The target is a nuclear transport factor 2 family protein from Labrys.

Target sequence: MSHATANKAILENAYRRWNETRGDSVEELLDICAEEILWGSLAGGVKPLAFTAKAVGKSDVRNYFEGLLAAWSMNYYNVDYFVAEDDRVVVVGSTKWTNKQTGKACETPKTDIWRFRDGRAIEFFEYYDTAQILDAAKP

Starting minibinder sequence: QRSSSSFFGFERDFEELAAFVVERAAPLLSSEEAEAFIRAIREYKASNPDADADADAAFLVRLLRRVEENGPNFLDN

Here is the predicted structure of the unmutated complex.
Amino acid sequence: MSHATANKAILENAYRRWNETRGDSVEELLDICAEEILWGSLAGGVKPLAFTAKAVGKSDVRNYFEGLLAAWSMNYYNVDYFVAEDDRVVVVGSTKWTNKQTGKACETPKTDIWRFRDGRAIEFFEYYDTAQILDAAKP
Amino acid sequence: QRSSSSFFGFERDFEELAAFVVERAAPLLSSEEAEAFIRAIREYKASNPDADADADAAFLVRLLRRVEENGPNFLDN
Repeated sequence: MSHATANKAILENAYRRWNETRGDSVEELLDICAEEILWGSLAGGVKPLAFTAKAVGKSDVRNYFEGLLAAWSMNYYNVDYFVAEDDRVVVVGSTKWTNKQTGKACETPKTDIWRFRDGRAIEFFEYYDTAQILDAAKP
Repeated sequence: QRSSSSFFGFERDFEELAAFVVERAAPLLSSEEAEAFIRAIREYKASNPDADADADAAFLVRLLRRVEENGPNFLDN
């Protein structure tokens, strides 16, 4: 099994679990992360999405998920396909989340880029429609 | 304009990531301790001029982690 194939298989399981549990599988995602992971999000920490700020290390990633789940409930996370080459896996799909305070939903296309070393994720960046997220977060 | 790696929101450049971790560590340290933190980063790079970007990032993140866990005793780990 190539490194790319093995890394893809790790994420196939993790994303299936993420959707199935509606966001209750955070520990499984954290277990994929190396201690030195660099974790980014397109919103970049703009308020009220402060949890999306640049994250360095696994403890920051835990804080990201705590912030996410404190403010949002997952309706679904669909993966359309994976692209794996060398040390990278790209996950393409869409997701819908409802803001707990406003009751507004955001449904957005999603692309996540992961990079692996020694079977652990050392880099992550997520791309999505920040306008829809910000709109759903406004009363 | 920036390279494609710059669109990931992280600088893989040693100096830029080092500046980020120094900024994160500084509120947890006195001025003298922050200077020791910066010195440790400088000494790492001097001792490891050919380390790849991932090894450099791992060092910087681990050093920050030690400050967060141990405060001024971050070199004792």

All structures and outcomes here are computed, with each verdict resting on the score of a predicted interface and not on a laboratory measurement.

## Positions 44 and 61

What does Tyr44Trp + Val61Thr do to the starting binder?

The modelled interaction gets weaker, so the starting design remains the incumbent, the best so far. Binder Tyr44, in helix 2, has no consistent target contact, while Val61, in helix 3, rests against target Glu36 and Val56. The variant cannot be placed reliably, leaving its contacts unknown. A polar hydroxyl may be unwelcome beside target Val56, but neither replacement is tested alone.

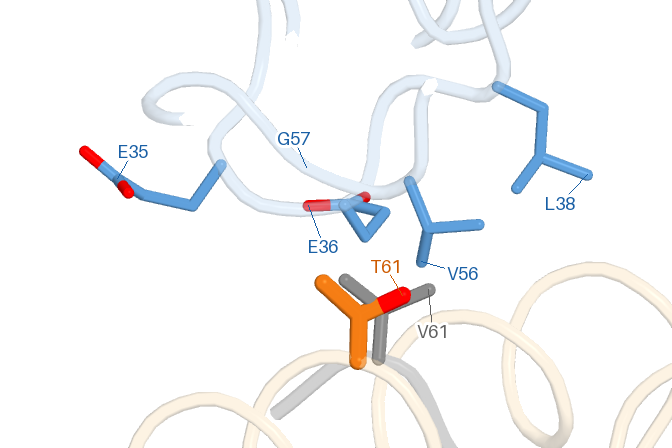
Val61Thr near target Glu36 and Val56, with the old side chain gray, the new one orange and target residues blue. These views use one predicted model apiece and draw its polar contacts as dashes; only those that persist from model to model count as bonds in the text.

## Positions 8 and 55

How does Phe8Trp + Ala55Arg compare?

It is about level by the score and is not kept. The binder's loop residue Phe8 lies against target Ile113, Phe125 and Tyr127, whereas tryptophan only grazes the last two. Binder Ala55 just reaches target Arg117, and arginine there brings two positive charges together. Both changes look unfavorable, so the contacts do not explain the tie.

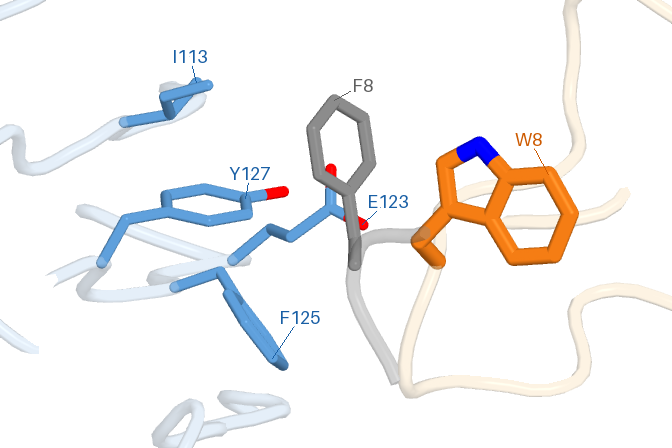
Phe8Trp beside target Ile113, Phe125 and Tyr127.

## A hydroxyl at position 7

What follows from Phe7Tyr alone?

The modelled interaction hardly changes, and the incumbent stays. In the binder's loop, Phe7 brushes target Phe125, and tyrosine adds an equally faint contact with Tyr127. A salt bridge also appears between binder Arg12 and target Glu123, without evident benefit.

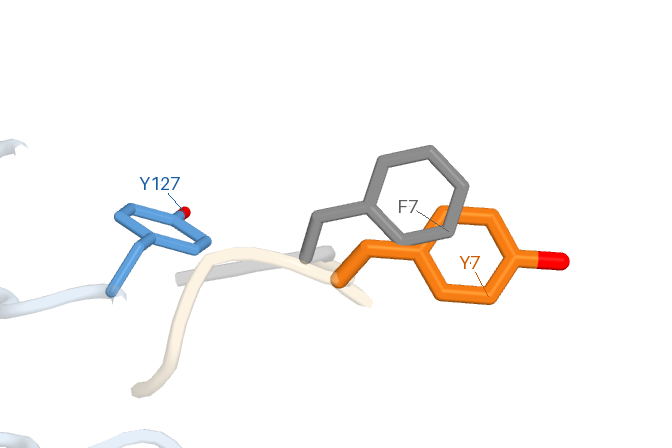
Phe7Tyr with target Tyr127.

## Positions 7 and 57

Where does Phe7Leu + Ala57Trp land?

This variant is inferior by the score and is dropped. Binder Phe7 and Ala57 only skim target Phe125 and Leu38, respectively, and no dependable arrangement is predicted after the replacements. Tryptophan may be too large for this spot on helix 3, although the lost loop ring could also matter.

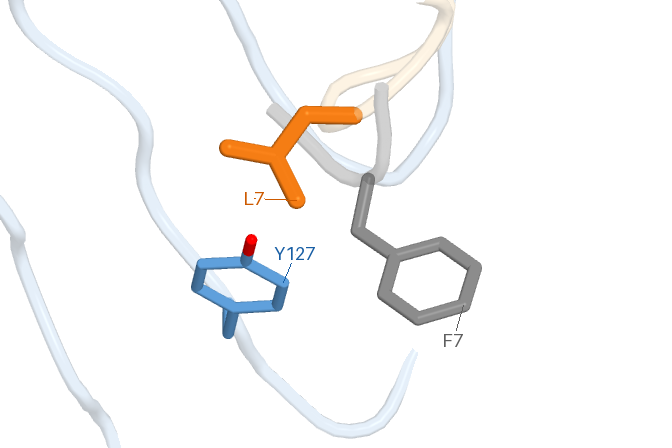
Phe7Leu with target Tyr127.

## Positions 9, 20 and 54

What happens with Gly9Phe + Phe20Trp + Asp54Ser?

The modelled interaction gets much weaker, and nothing is kept. In the incumbent, Asp54 forms a salt bridge with target Arg115 and leans on Ile122. Binder Phe20 covers target Lys54 and Val56, and Gly9 lightly meets target Lys54 and Phe125. The variant's placement is uncertain. Serine cannot supply the bridge's negative charge, but added bulk at the other two sites is also a possible cause.

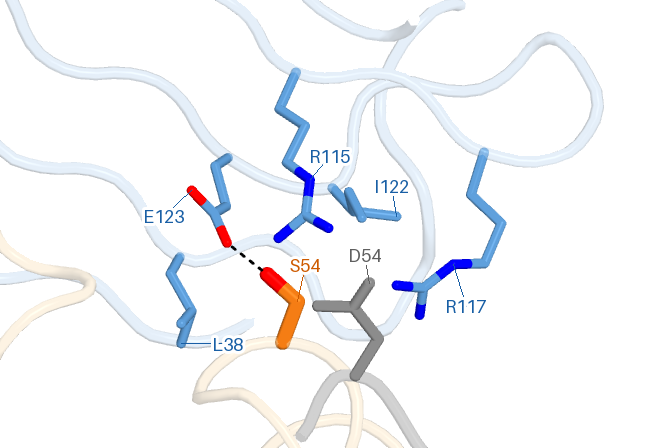
Asp54Ser near target Arg115, Arg117 and Ile122.

## Positions 12 and 54

How does the binder respond to Arg12Tyr + Asp54Glu?

It is far inferior by the score, so the incumbent stands. Binder Arg12 has no stable target partner beforehand, while Asp54 pairs with target Arg115, and the new contacts cannot be trusted. Glutamate keeps the charge but extends it by one carbon, which suggests that reach matters here. An effect of the tyrosine cannot be excluded.

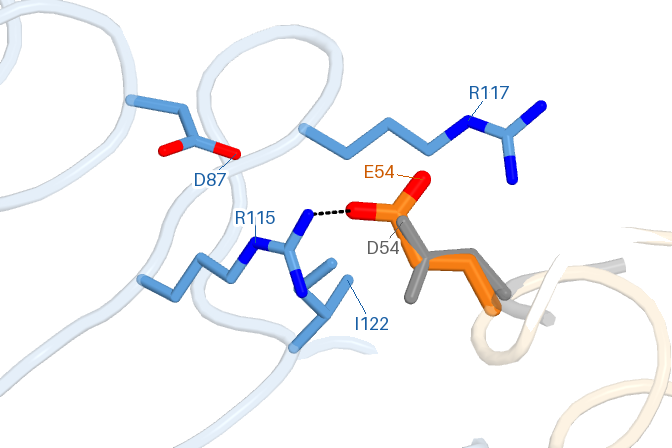
Asp54Glu among target Asp87, Arg115, Arg117 and Ile122.

## Positions 20 and 54

What comes of Phe20Leu + Asp54Met?

A much weaker modelled interaction results, and the pair is discarded. The binder gives up its ring against target Lys54 and Val56 and its acid beside Arg115, and no convincing complex emerges. Serine, glutamate and methionine at binder position 54 all accompany large losses. That points to a need for aspartate, though each comes with other replacements.

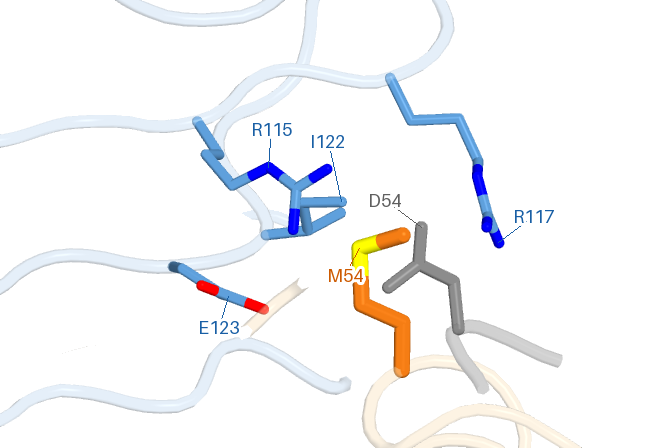
Asp54Met near target Arg115, Arg117 and Ile122.

## Positions 55 and 57

What is the effect of Ala55Asp + Ala57Gln?

The variant is superior by the score and becomes the incumbent. The two alanines of helix 3 scarcely reach target Arg117 and Leu38. Now Asp55 makes a salt bridge with Arg117, while Gln57 lies against Leu38 and hydrogen bonds to the backbone of target Glu36 and Ile122. Binder Asp54 also gains a backbone hydrogen bond to Arg117. An acid facing a base and an amide reaching backbone groups both plausibly help, but their shares cannot be separated.

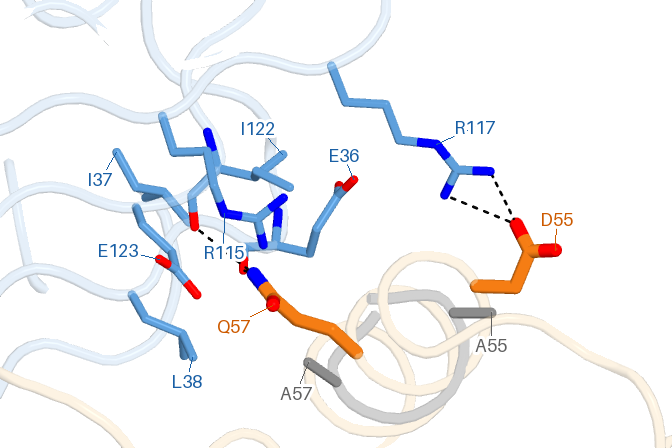
Ala55Asp + Ala57Gln with target Glu36, Leu38, Arg117 and Ile122.

## Positions 17, 20 and 58

How does Leu17Met + Phe20Leu + Ala58Gly fare?

The modelled interaction gets weaker, and the set is left behind. Binder position 17 loses its faint touch on target Leu38, position 20 keeps target Val56 but leaves Lys54, and glycine hardly meets target Glu36, where alanine sits snugly. Binder Arg24 gains a hydrogen bond to the backbone of target Lys54, while binder Asp54 loses its backbone bond to Arg117. Thinner packing or glycine's tendency to loosen a helix could be responsible.

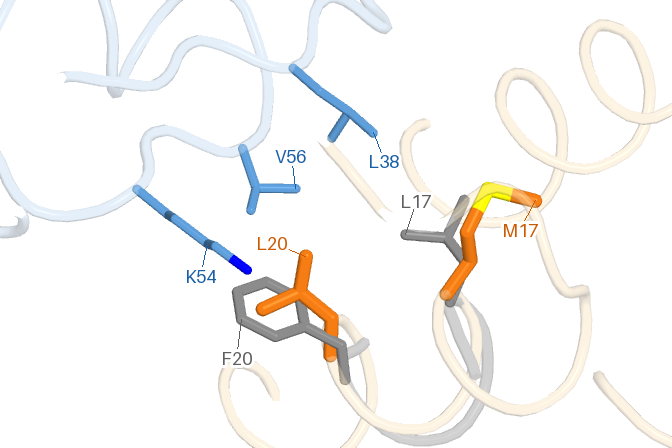
Leu17Met + Phe20Leu beside target Leu38, Lys54 and Val56.

## Position 65

Does exchanging one positive side chain for another, Arg65Lys, matter?

Yes, the modelled interaction gets stronger, and Lys65 joins the incumbent. Arginine pairs with target Glu35. Lysine instead forms a salt bridge with target Asp60, hydrogen bonds to Ser59 and the backbone of Val56, and rests on Gly57. This lone replacement earns the credit, probably because its compact charged tip fits a cluster of oxygen atoms better than arginine's broad, flat group.

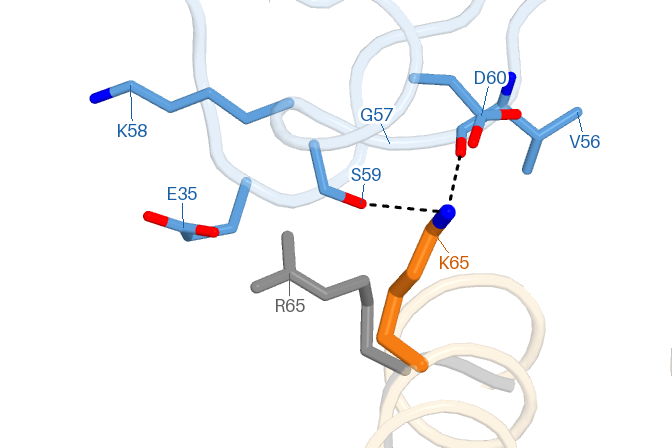
Arg65Lys with target Glu35, Val56, Gly57, Ser59 and Asp60.

## Positions 8 and 10

What does Phe8Met + Phe10Tyr do in the loop?

The score is essentially unmoved, and neither replacement is adopted. Binder Phe8 by now only grazes target Phe125 and Tyr127, and methionine settles more firmly on Phe125. Tyr10 retains the phenylalanine's contacts with target Leu38, Trp39 and Lys54 and adds Phe125. The salt bridge from binder Arg12 to target Glu123 disappears, perhaps offsetting the extra packing.

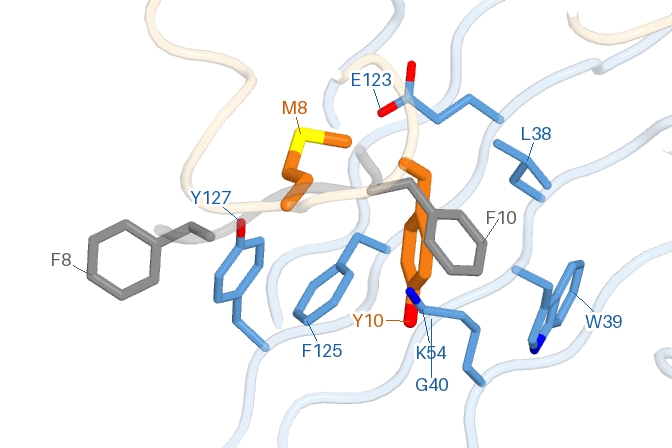
Phe8Met + Phe10Tyr near target Leu38, Trp39, Lys54 and Phe125.

## Positions 10, 54 and 61

Where does Phe10Gln + Asp54Gln + Val61Lys leave the binder?

It is far inferior by the score, and the incumbent is retained. The binder loses its ring against target Leu38, Trp39 and Lys54, its charge opposite Arg115, and its small hydrophobic group against Glu36 and Val56. The predicted complex is too uncertain to show what takes their place, and any of these losses could contribute.

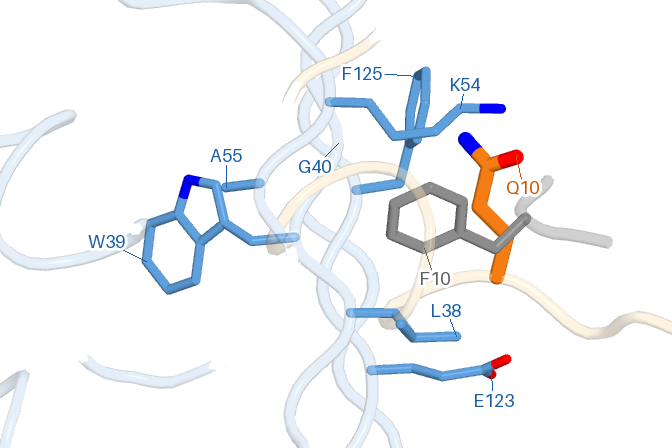
Phe10Gln, with the variant laid onto the earlier design's pose, near target Leu38, Trp39 and Lys54.

## Positions 61 and 65

What about Val61Tyr + Lys65Ile?

The modelled interaction becomes much weaker, so both are rejected. No reliable binding geometry is found. Isoleucine cannot reproduce the bonds that binder Lys65 makes with target Val56, Ser59 and Asp60, and tyrosine may crowd valine's place against target Glu36 and Val56. Every replacement of Val61 coincides with a loss, though none is made alone.

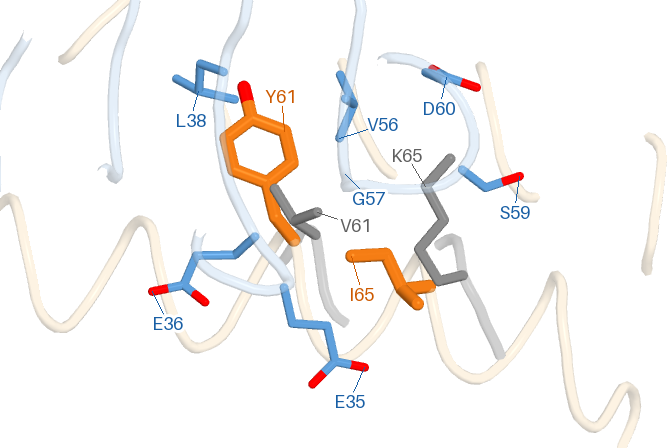
Val61Tyr + Lys65Ile with target Glu36, Val56, Ser59 and Asp60.

## Positions 1, 17 and 20

How does Gln1Ser + Leu17Met + Phe20Tyr turn out?

It is superior by the score, and all three pass into the incumbent. Binder position 1 has no lasting target contact either way. In helix 1, Met17 only brushes target Leu38, against which leucine sits closely, and Tyr20 keeps target Val56 but gives up Lys54. New packing appears elsewhere, with binder Phe10, Gln57 and Arg62 meeting target Gly40, Glu36 and Glu35, respectively. The local contacts do not explain the gain, which may reflect a small shift in how the binder sits.

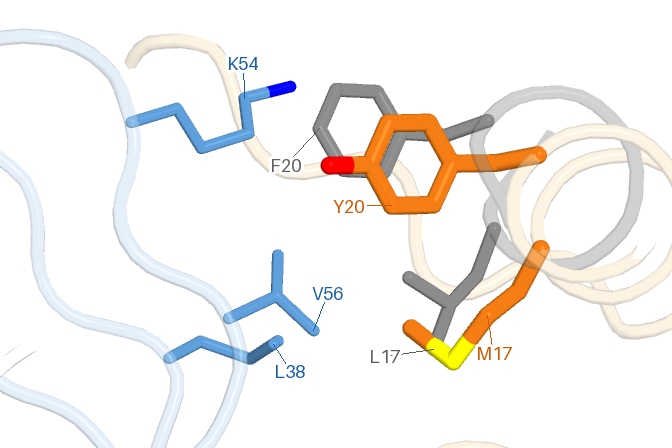
Leu17Met + Phe20Tyr beside target Leu38, Lys54 and Val56.

## Position 5

Does Ser5Asp make a difference?

The modelled interaction stays about the same, and serine is retained. Neither side chain at this binder loop position engages the target consistently, so the added charge seems to find no partner.

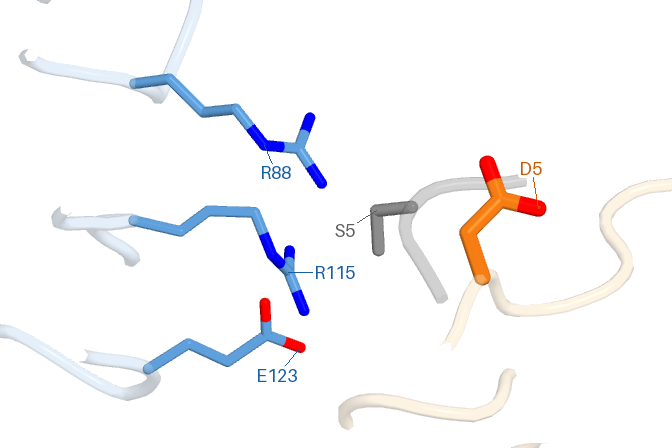
Ser5Asp with target Arg88, Arg115 and Glu123.

## Positions 5 and 8

What results from Ser5Asp + Phe8Pro?

The variant roughly ties with the incumbent and is not carried forward. Binder position 5 again lacks a regular partner, while proline lies against target Phe125 as phenylalanine does. Together with the tryptophan and methionine variants, this suggests that position 8 accepts quite different nonpolar shapes.

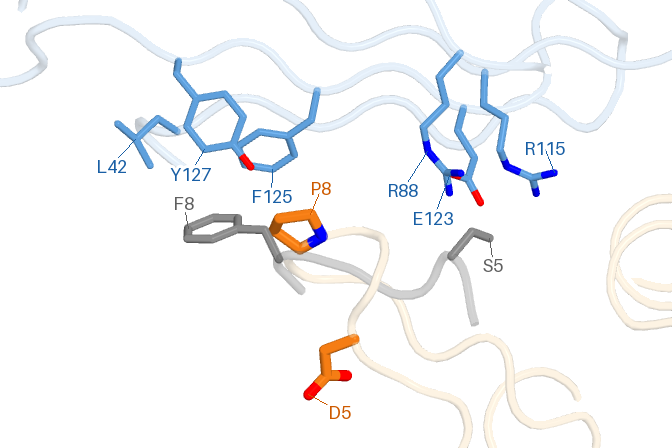
Ser5Asp + Phe8Pro with target Arg115, Phe125 and Tyr127.

## Positions 4, 5 and 58

How does Ser4Phe + Ser5Asp + Ala58Val compare?

By the score it is inferior, and it is set aside. Binder positions 4 and 5 make no persistent target contact before or after, and valine meets target Glu36 as alanine does. Binder Leu64 gains contact with target Val56, but the recently added packing of Phe10, Gln57 and Arg62 on target Gly40, Glu36 and Glu35 is lost. The bulkier, branched valine may be nudging helix 3 out of place.

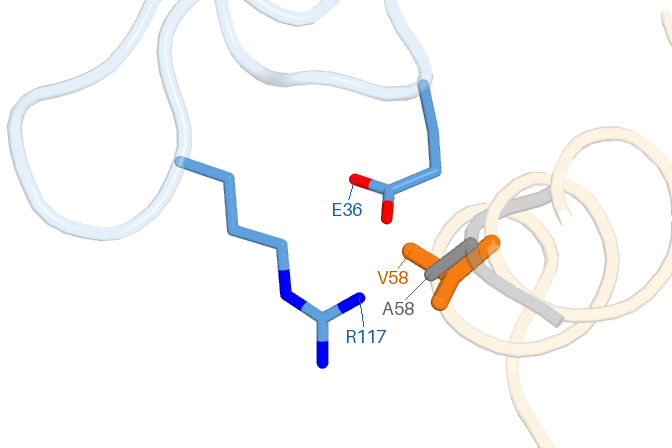
Ala58Val with target Glu36 and Arg117.

## Positions 8 and 58

What happens with Phe8Pro + Ala58Val?

The modelled interaction gets weaker, leaving the incumbent in place. Binder positions 8 and 58 still meet target Phe125 and Glu36, respectively, yet the same contacts of binder Phe10, Gln57 and Arg62 vanish. Because Phe8Pro is tolerated alongside Ser5Asp, and both valine variants share these losses, Ala58Val is the likely cause.

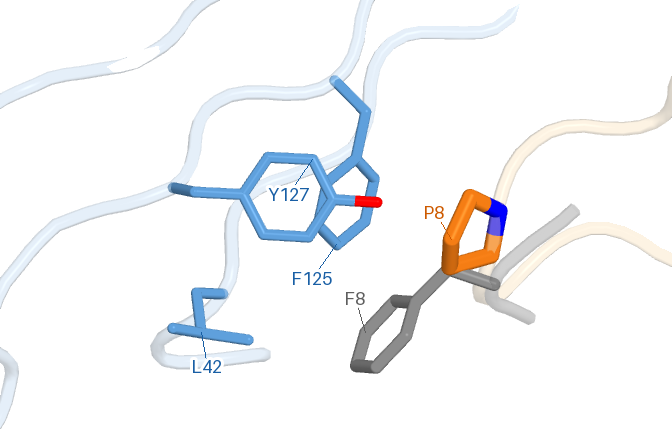
Phe8Pro near target Leu42, Phe125 and Tyr127.

## Positions 10, 58 and 65

What does Phe10Trp + Ala58Phe + Lys65Met bring?

The variant is far inferior by the score and is not kept. Trp10 holds on to target Leu38, Trp39 and Lys54 and trades Gly40 for Ala55 and Val56. Phe58 adds target Ile122 to its Glu36 contact. Met65 abandons the lysine's polar network around target Asp60 and rests on Glu35.

Binder Gly9 and Asp54 also lose their backbone hydrogen bonds to target Lys54 and Arg117, and Gln57 loses its packing on Glu36. The wider hydrophobic contact apparently cannot make up for the missing polar bonds, though no single replacement can be blamed.

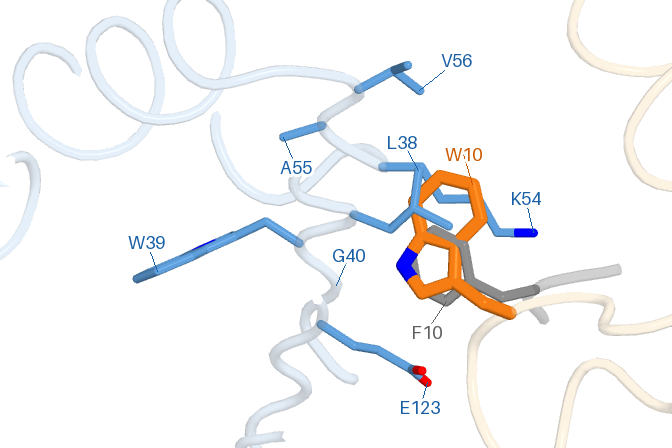
Phe10Trp among target Leu38, Trp39, Gly40, Lys54, Ala55 and Val56.

## The resulting design

Which design comes out ahead?

The best carries Gln1Ser + Leu17Met + Phe20Tyr + Ala55Asp + Ala57Gln + Arg65Lys. It is far superior to the start by the score, and its interface is predicted with confidence.

Final sequence: SRSSSSFFGFERDFEEMAAYVVERAAPLLSSEEAEAFIRAIREYKASNPDADADDDQAFLVRLLKRVEENGPNFLDN

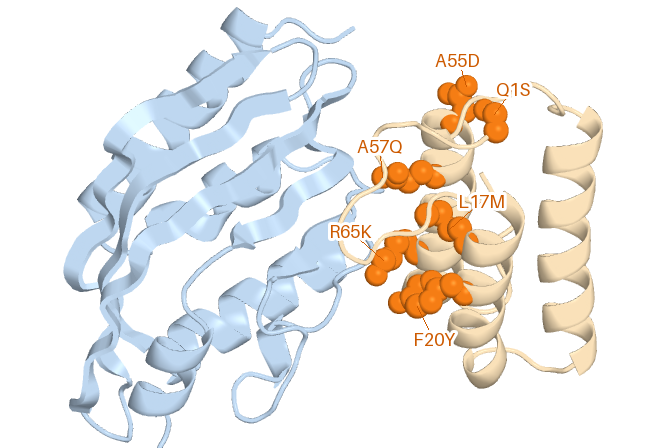
The whole final complex, with the target pale blue, the binder pale orange and side chains that differ from the start as orange spheres.

What does this target want from a binder?

The predictions favor closely fitted polar groups along binder helix 3. Aspartates at 54 and 55 face target Arg115 and Arg117, glutamine at 57 reaches the backbone of target Glu36 and Ile122, and lysine at 65 bonds with target Val56, Ser59 and Asp60. Only the lysine's benefit is shown in isolation. Between them, small nonpolar residues appear to suit best, with alanine at 58 and valine at 61.

Elsewhere, the favored design has an aromatic ring at binder position 10 against target Leu38 and Trp39, and another at 20 against Val56. Binder Arg24 and Arg62 pair with target Asp60 and Glu36, although neither is varied. Loop positions 5 and 8 look tolerant.

The predictions argue against replacing binder Asp54, even with glutamate, putting glycine or larger residues at 58, placing polar or bulky groups at 61, or making 65 hydrophobic. These cautions are inferred from variants that carry several replacements at once.